The target was beta-phosphoglucomutase from Caloramator.

Target sequence: MIKAVIFDMDGVLIDNYEYHCIAWKEFARRRNINLSDEEIIKNFGRTNKEIFAQIFKRELNEDEVITLGEEKERVYREVYKEYVKPVDGLVDYLKFLKQKEIKTAVASSAPIENIDFILDELDIRNYIDAIAHAGMIKNGKPDPEIFLKAAEILGVEPRDCIVFEDSLAGIEAGVRAGMKVFGVATTYPKEKLTMAHETIDNFKKGNHWNI

Starting minibinder: MKEKIEKIKETLEFTAETFLEWYESGYKTKEEIKEFAKEAVEYQLKRIKNYTEEDYEEALKFMDEKLGL

Folding the sequences together gives this model.
Amino acid sequence: MIKAVIFDMDGVLIDNYEYHCIAWKEFARRRNINLSDEEIIKNFGRTNKEIFAQIFKRELNEDEVITLGEEKERVYREVYKEYVKPVDGLVDYLKFLKQKEIKTAVASSAPIENIDFILDELDIRNYIDAIAHAGMIKNGKPDPEIFLKAAEILGVEPRDCIVFEDSLAGIEAGVRAGMKVFGVATTYPKEKLTMAHETIDNFKKGNHWNI
Amino acid sequence: MKEKIEKIKETLEFTAETFLEWYESGYKTKEEIKEFAKEAVEYQLKRIKNYTEEDYEEALKFMDEKLGL
């Protein structure tokens, strides 16, 4: 019997990849650097340190990466603010979970400021019982630590949890945590998410409502 | 105590079924699955206060039997 649902944020609560791309372009533009669409596509899956090294054509120290990363995330929140909307059916699904007294968590690698921004803009904070963020763990996805942390905070067993994830690393993390994982086909098509137990396009009624 | 171990075995059995699907589909190698199996046992047992080495050996044996690798 399912007792909890744990959501990744980016690509799960919101389909926001485009706005991260826009944010990179605007971040660079403010510094008189024009990033082409080609350059942005090449950065998919790279770390901020690697992306900044490409943009600025030099190695950056840790303090520079932290400072520039914070600036880029502020730009992201600025460019996304008026367009933030949930993946279809999310709010109805959260209401359904609350009615069933199923516990909920967000488990995200995003900075806490981004998590707060999204929960506030979507007005869904009252549906979220716990947050597990990068600052609470030592090992990022595909390591299961963040999902195990979420279950720990909620006081539930991993076998009683469902995970929603859009990424291969995140799906792997959820499975390695001992949890049932639904792949959300926002970033990748369903055909690339076959390592998940099930896949969905969005949160409208479907198999994920059979709990 | 025995009830806690049985709940962990339920989780491990579910995880093993998925790991076998990953192995059979070519997504992960046999060696990767064996390492993930040890990891899964350790993660689940850490949720039990005062688990013993006997508990670890029992869970690992159970996981290995379910995998059959």
């Amino acid at each position: 019997m399912i007792k909890a649902v744990i959501f990744d944020m980016d690509g799960v609560l919101i389909d926001n990849y485009e706005y991260h791309c826009i944010a990179w372009k605007e971040f660079a533009r403010r510094r008189n650097i024009n990033l082409s669409d080609e350059e942005i596509i090449k950065n998919f899956g790279r770390t901020n340190k690697e992306i900044f090294a490409q943009i600025f054509k030099r190695e950056l120290n840790e303090d520079e990466v932290i400072t520039l990363g914070e600036e880029k995330e502020r730009v992201y929140r600025e460019v996304y603010k008026e367009y933030v909307k949930p993946v279809d059916g999310l709010v109805d699904y959260l209401k359904f979970l609350k009615q069933k007294e199923i516990k909920t968590a967000v488990a995200s690698s995003a900075p806490i400021e981004n998590i707060d921004f999204i929960l506030d803009e979507l007005d869904i904070r009252n549906y979220i019982d716990a947050i597990a963020h990068a600052g609470m763990i030592k090992n990022g996805k595909p390591d299961p630590e963040i999902f195990l942390k979420a279950a720990e905070i909620l006081g539930v067993e991993p076998r009683d949890c469902i995970v929603f994830e859009d990424s291969l690393a995140g799906i792997e993390a959820g499975v390695r945590a001992g949890m049932k994982v639904f792949g959300v086909a926002t970033t990748y098509p369903k055909e690339k998410l076959t390592m998940a137990h099930e896949t969905i396009d969005n949160f409208k009624k479907g198999n994920h409502w059979n709990i | 105590m025995k009830e806690k171990i049985e709940k962990i075995k339920e989780t491990l059995e579910f995880t093993a079924e998925t790991f076998l699907e990953w192995y059979e589909s070519g997504y992960k190698t046999k060696e990767e699955i064996k390492e993930f199996a040890k990891e899964a046992v350790e993660y689940q047992l850490k949720r039990i206060k005062n688990y013993t080495e006997e508990d670890y050996e029992e869970a690992l044996k159970f996981m290995d039997e379910k995998l059959g690798l």

All structures and binding effects described here were computed, and confirming them would take experiments.

The first mutant swapped binder Phe14 to Leu and Arg47 to Glu. Phe14, in the first helix, had rested against target Lys180 and His197, while Arg47, in the second, touched target Pro158 and formed a salt bridge with Glu157. The pair was predicted to diminish binding sharply. No reliable binding arrangement emerged, though repulsion between the new glutamate and target Glu157 was a plausible cause.

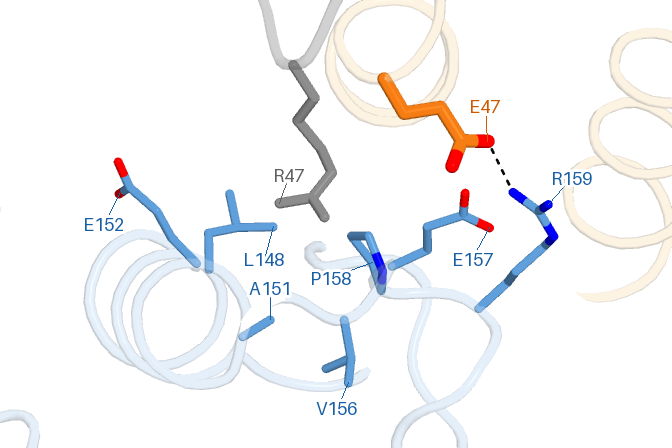
Binder Arg47 (gray) to Glu (orange), with target residues including Glu157 and Pro158 in blue. Each close-up shows one of several predicted models, with close polar atoms joined by dashes; some don't hold up in repeat predictions, and the text doesn't count them.

Next came binder Lys28 to Gln and Arg47 to Gln. Lys28, in the loop between the helices, had paired with target Glu172, as Arg47 had with Glu157. These swaps were expected to hurt badly. Gln28 only grazed target Met195, Gln47 retained target Pro158, and binder Tyr27 gained a hydrogen bond to target Thr194. Losing both salt bridges probably outweighed that gain.

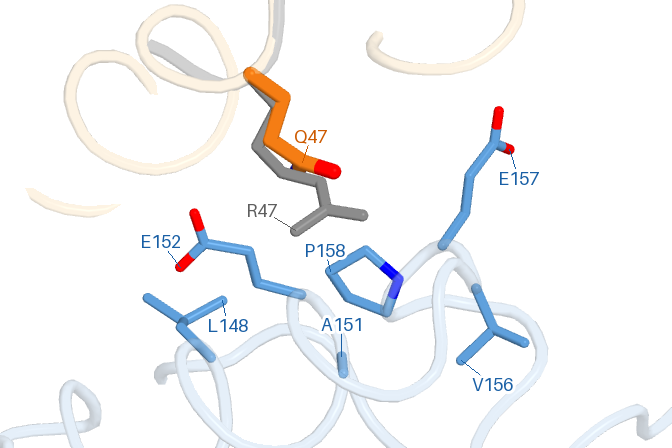
Binder Arg47 to Gln, near target Glu157 and Pro158.

Binder Phe14 to Gln and Phe36 to Asp replaced the ring beside target Lys180 and His197 and a second-helix ring lying against target Arg176. This mutant was predicted to destabilize the complex. Gln14 merely brushed target Arg159 and Gly178. Asp36 formed a salt bridge with target Arg176, but binder Phe19 and Glu39 lost their hold on that arginine, suggesting that the new pairing displaced useful contacts.

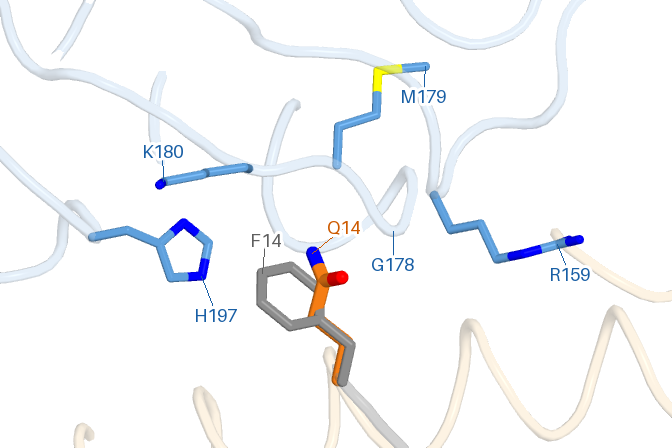
Binder Phe14 to Gln, with target Arg159, Gly178, Lys180 and His197.

Another mutant combined binder Phe14 to Leu, again beside target Lys180 and His197, with Gln44 to Leu, whose original amide had hydrogen-bonded to the backbone of target Ala177. Predicted binding fell steeply, and the binder could not be placed with confidence. Leucine's side chain cannot make that hydrogen bond, which may have contributed.

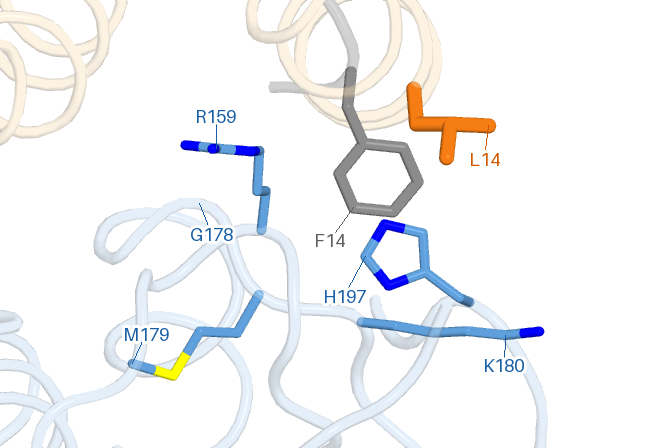
Binder Phe14 to Leu, near target Lys180 and His197.

Binder Lys4 to Met changed a first-helix residue with no lasting target contact. It was expected to make little difference. Methionine also stayed clear of the interface, the likely explanation, and the starting sequence remained the best design so far.

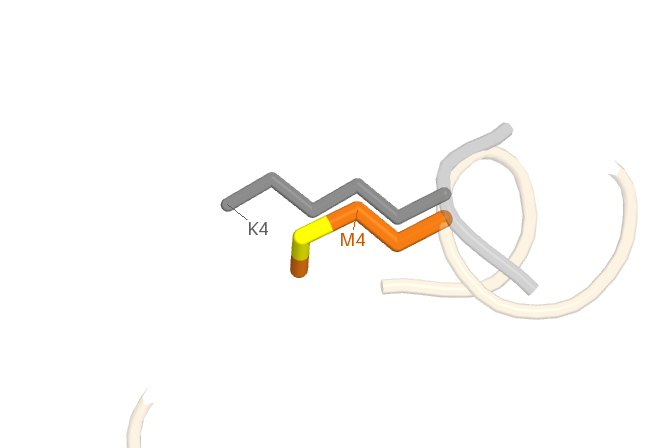
Binder Lys4 to Met, with no target residue near enough to show.

In the second helix, binder Tyr43 to Phe accompanied Arg47 to Lys. Tyr43 had hydrogen-bonded to target Asp143 and leaned on Pro144 and Leu148, while Arg47 held target Glu157 and Pro158. Together the swaps were predicted to destabilize the complex severely. Although both were chemically conservative, they left no trustworthy structure from which to read a cause.

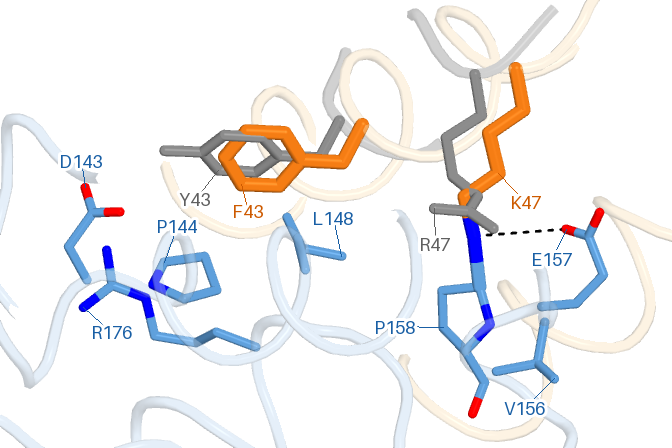
Binder Tyr43 to Phe and Arg47 to Lys, with target Asp143, Pro144, Leu148 and Glu157.

Binder Tyr43 to His, made alone, altered the ring facing target Asp143, Pro144 and Leu148. It was predicted to boost binding and became the best design so far. Histidine kept the Pro144 and Leu148 contacts without the hydrogen bond to Asp143, so that bond appeared dispensable. A smaller polar ring may have better suited this nonpolar patch with its charged edge, though no new contact explained the gain.

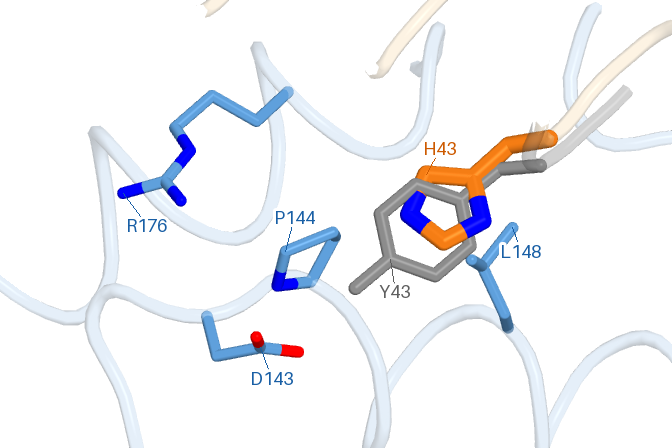
Binder Tyr43 to His, beside target Asp143, Pro144 and Leu148.

With His43 carried forward, binder Phe19 to Glu replaced a first-helix ring covering target Val175 and Arg176. The swap was expected to hurt greatly. Glutamate left Val175 and scarcely reached Arg176, while binder Tyr27 traded target Glu172 for Thr194. A potential charge pair apparently could not replace nonpolar coverage, even with a new hydrogen bond from binder Thr15 to the target's Val175 backbone.

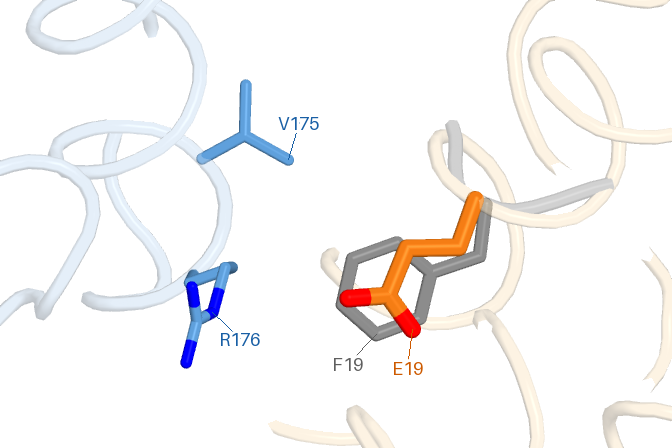
Binder Phe19 to Glu, with target Val175 and Arg176.

Binder Lys28 to Asn and Phe36 to Trp changed the partners of target Glu172 and Arg176, respectively. A large loss of binding was predicted, and the binder's position became uncertain. Short, neutral asparagine could not preserve the salt bridge, and tryptophan may have crowded the arginine, but their effects could not be separated.

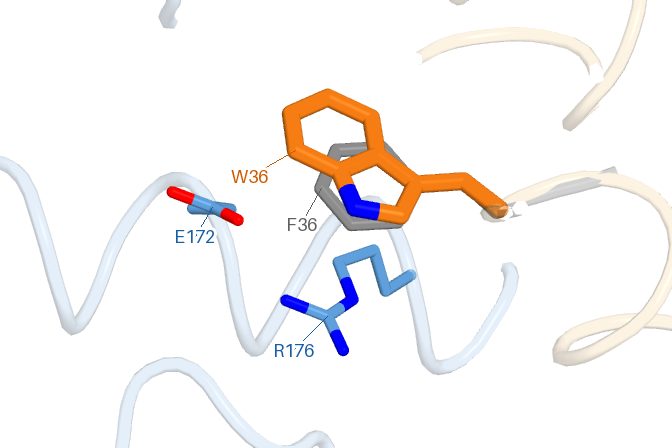
Binder Phe36 to Trp, near target Glu172 and Arg176.

The next swap was binder Trp22 to Met. This first-helix tryptophan had nestled against target Glu172, Val175 and Met195 and hydrogen-bonded to the Met195 backbone. Replacing it was predicted to destabilize the complex greatly. No dependable bound structure remained, probably because methionine offered neither the broad ring nor its hydrogen-bond donor.

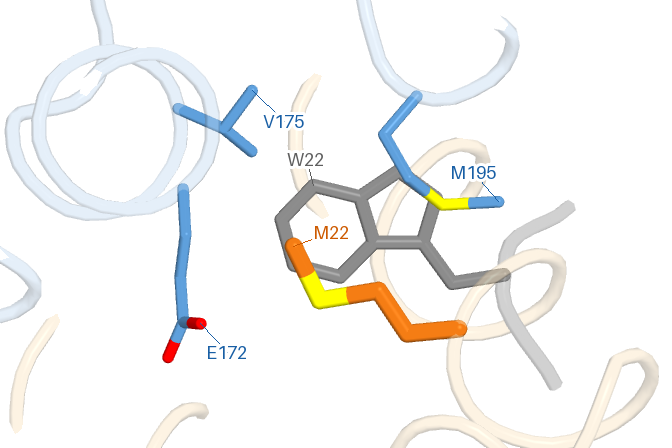
Binder Trp22 to Met, among target Glu172, Val175 and Met195.

Binder Glu10 to Lys was paired with Phe14 to Met. In the best design so far, Glu10 lightly touched target Arg159, and Phe14 lay against target Arg159, Lys180 and His197. The mutant was predicted to diminish binding substantially. Lys10 found no stable partner, and Met14 settled against target Met179. Positive charge near Arg159 may have been unfavorable, although neither swap was tested alone.

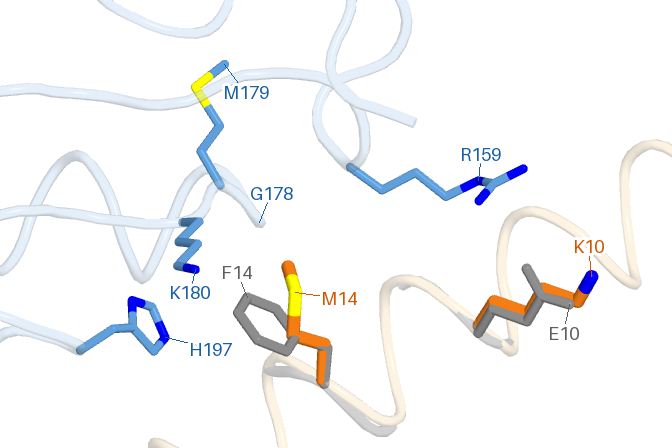
Binder Glu10 to Lys and Phe14 to Met, with target Arg159, Met179, Lys180 and His197.

Binder Phe19 to Trp enlarged the ring over target Val175 and Arg176. This was expected to hurt. Tryptophan kept Arg176 but lost Val175, as glutamate had with a heavier penalty, suggesting that phenylalanine had the shape to reach both.

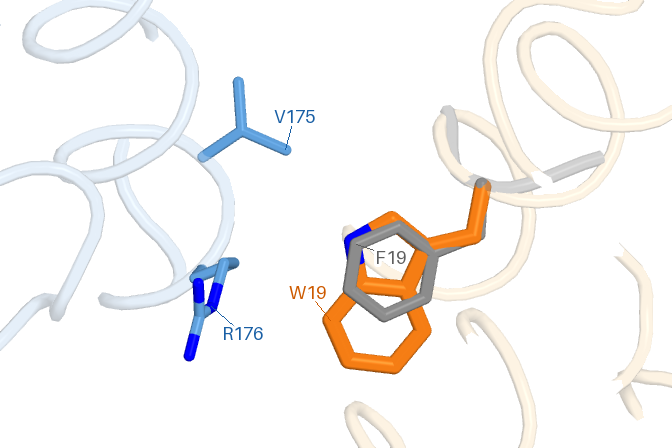
Binder Phe19 to Trp, beside target Val175 and Arg176.

Binder Tyr27 to His came with Gln44 to Trp. The loop tyrosine had hydrogen-bonded to target Glu172 and touched Met195, while Gln44 now only skimmed target Pro158 and Ala177. The computed complex was much less stable. His27 bonded to target Thr194 in place of Glu172, and Trp44 spread over target Pro158, Arg159 and Gly178. Binder Phe19 lost target Val175 and binder His43 lost target Pro144, so the added bulk may have unseated the helices.

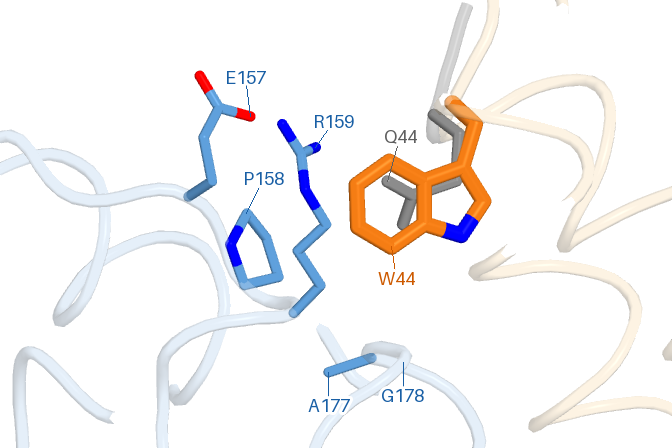
Binder Gln44 to Trp, with target Pro158, Arg159, Ala177 and Gly178.

On its own, binder Tyr27 to Arg changed the same loop contact with target Glu172 and Met195. It was predicted to diminish binding markedly. Despite its positive charge, arginine left Glu172, hydrogen-bonding to target Thr194 and staying against Met195. As with histidine, Thr194 seemed a poor substitute for Glu172.

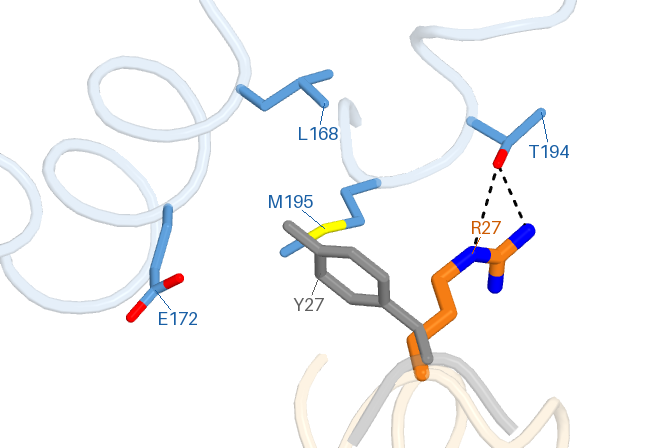
Binder Tyr27 to Arg, near target Glu172, Thr194 and Met195.

Binder Phe14 to Leu was then combined with Glu39 to Asp. Phe14 had touched target Arg159, Lys180 and His197, while second-helix Glu39 paired with target Arg176, touched Pro144 and sat near the like-charged Asp143. Predicted binding was essentially unchanged, and neither swap was kept. Asp39 preserved the salt bridge and remained near Asp143, whereas Leu14 made no persistent contact. Unless Asp39 compensated, the earlier losses involving Leu14 probably owed more to its companion swaps.

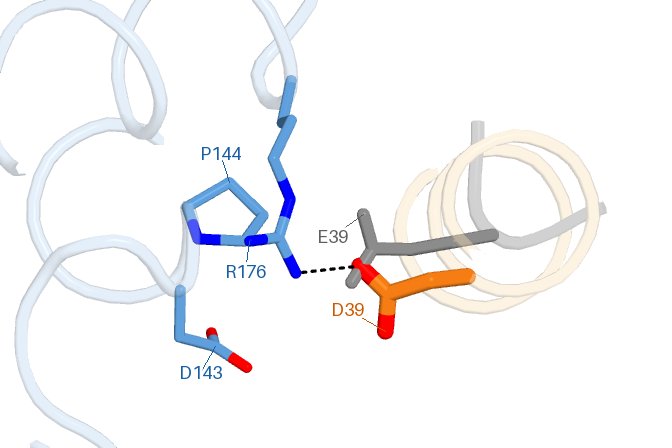
Binder Glu39 to Asp, with target Asp143, Pro144 and Arg176.

Binder Tyr23 to Leu and Phe36 to Leu replaced a first-helix ring with no regular target partner and the ring against target Arg176. The pair was predicted to stabilize the complex and joined His43 in the best design so far. Leu23 stayed off the target, and Leu36 still met Arg176. Binder Glu39 no longer sat near target Asp143, while binder Arg47 lost a hydrogen bond to the target's Val156 backbone. Reduced repulsion may have helped, but neither leucine could be credited individually.

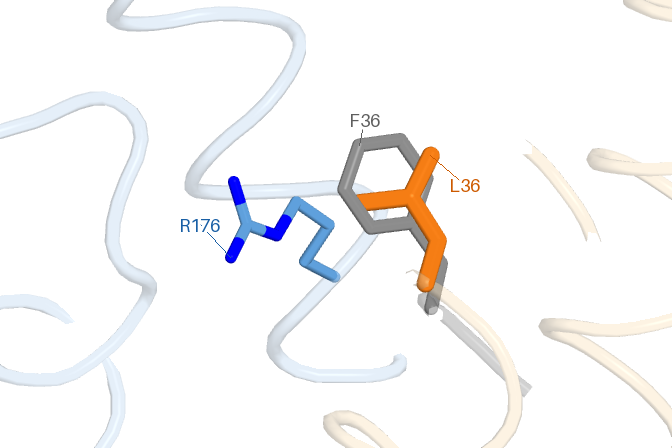
Binder Phe36 to Leu, beside target Arg176.

On that background, binder Arg47 to Lys changed the residue holding target Glu157 and Pro158. The swap was expected to hurt severely. Lysine retained both contacts, so they did not explain the loss. Elsewhere, binder Gln44 lost its bond to target Ala177, binder Tyr27 loosened against target Glu172, and binder Glu39 again approached target Asp143. Arginine's broad, branched tip may have helped position the whole binder.

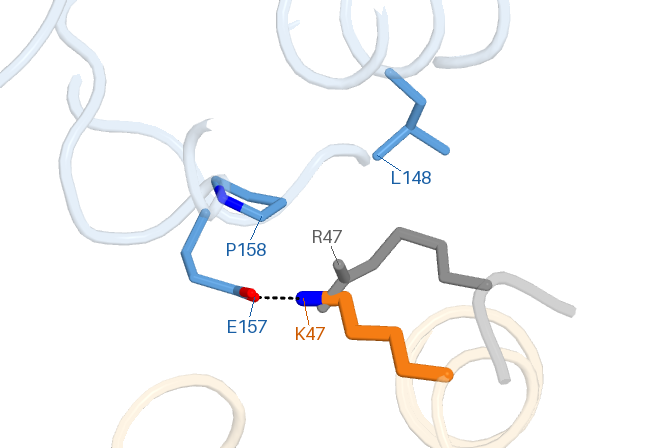
Binder Arg47 to Lys, with target Leu148, Glu157 and Pro158.

The best design overall carried Tyr23 to Leu, Phe36 to Leu and Tyr43 to His. It was predicted to bind far better than the start, with a confidently modelled interface.

Final sequence: MKEKIEKIKETLEFTAETFLEWLESGYKTKEEIKELAKEAVEHQLKRIKNYTEEDYEEALKFMDEKLGL

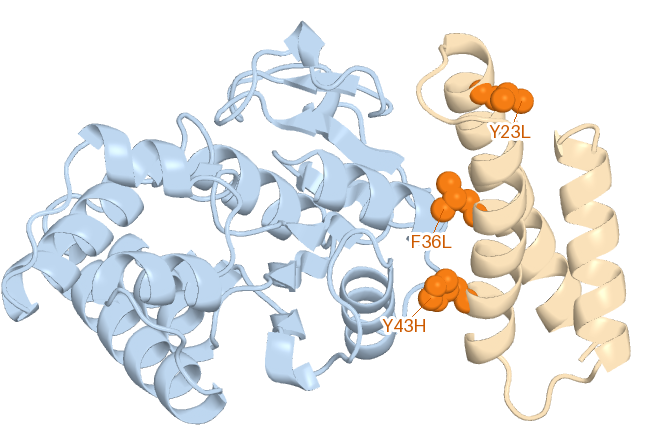
The final complex, with the target pale blue, the binder pale orange and the swapped side chains Leu23, Leu36 and His43 as orange spheres.

The predictions favored an aromatic core on the binder, with Phe19 over target Val175 and Arg176, Trp22 against target Val175 and bonded to the Met195 backbone, and Tyr27 spanning target Glu172 and Met195. Single swaps supported each of these, along with arginine specifically at binder position 47, opposite target Glu157, and histidine over tyrosine at 43, against target Pro144 and Leu148.

Less direct evidence favored a nonpolar side chain such as leucine at binder position 36, Gln44 bonded to the target's Ala177 backbone, and complementary charges: binder Glu10 with target Arg159, binder Lys28 with target Glu172, and an acid at binder position 39 with target Arg176. Binder Thr11 and Thr18 met target Gly178 and His197, respectively, but went untested, while binder Lys4 and perhaps Phe14 allowed change. The predictions argued against removing salt bridges, replacing the core rings, or accepting extra contacts at the expense of those with target Val175 and Glu172.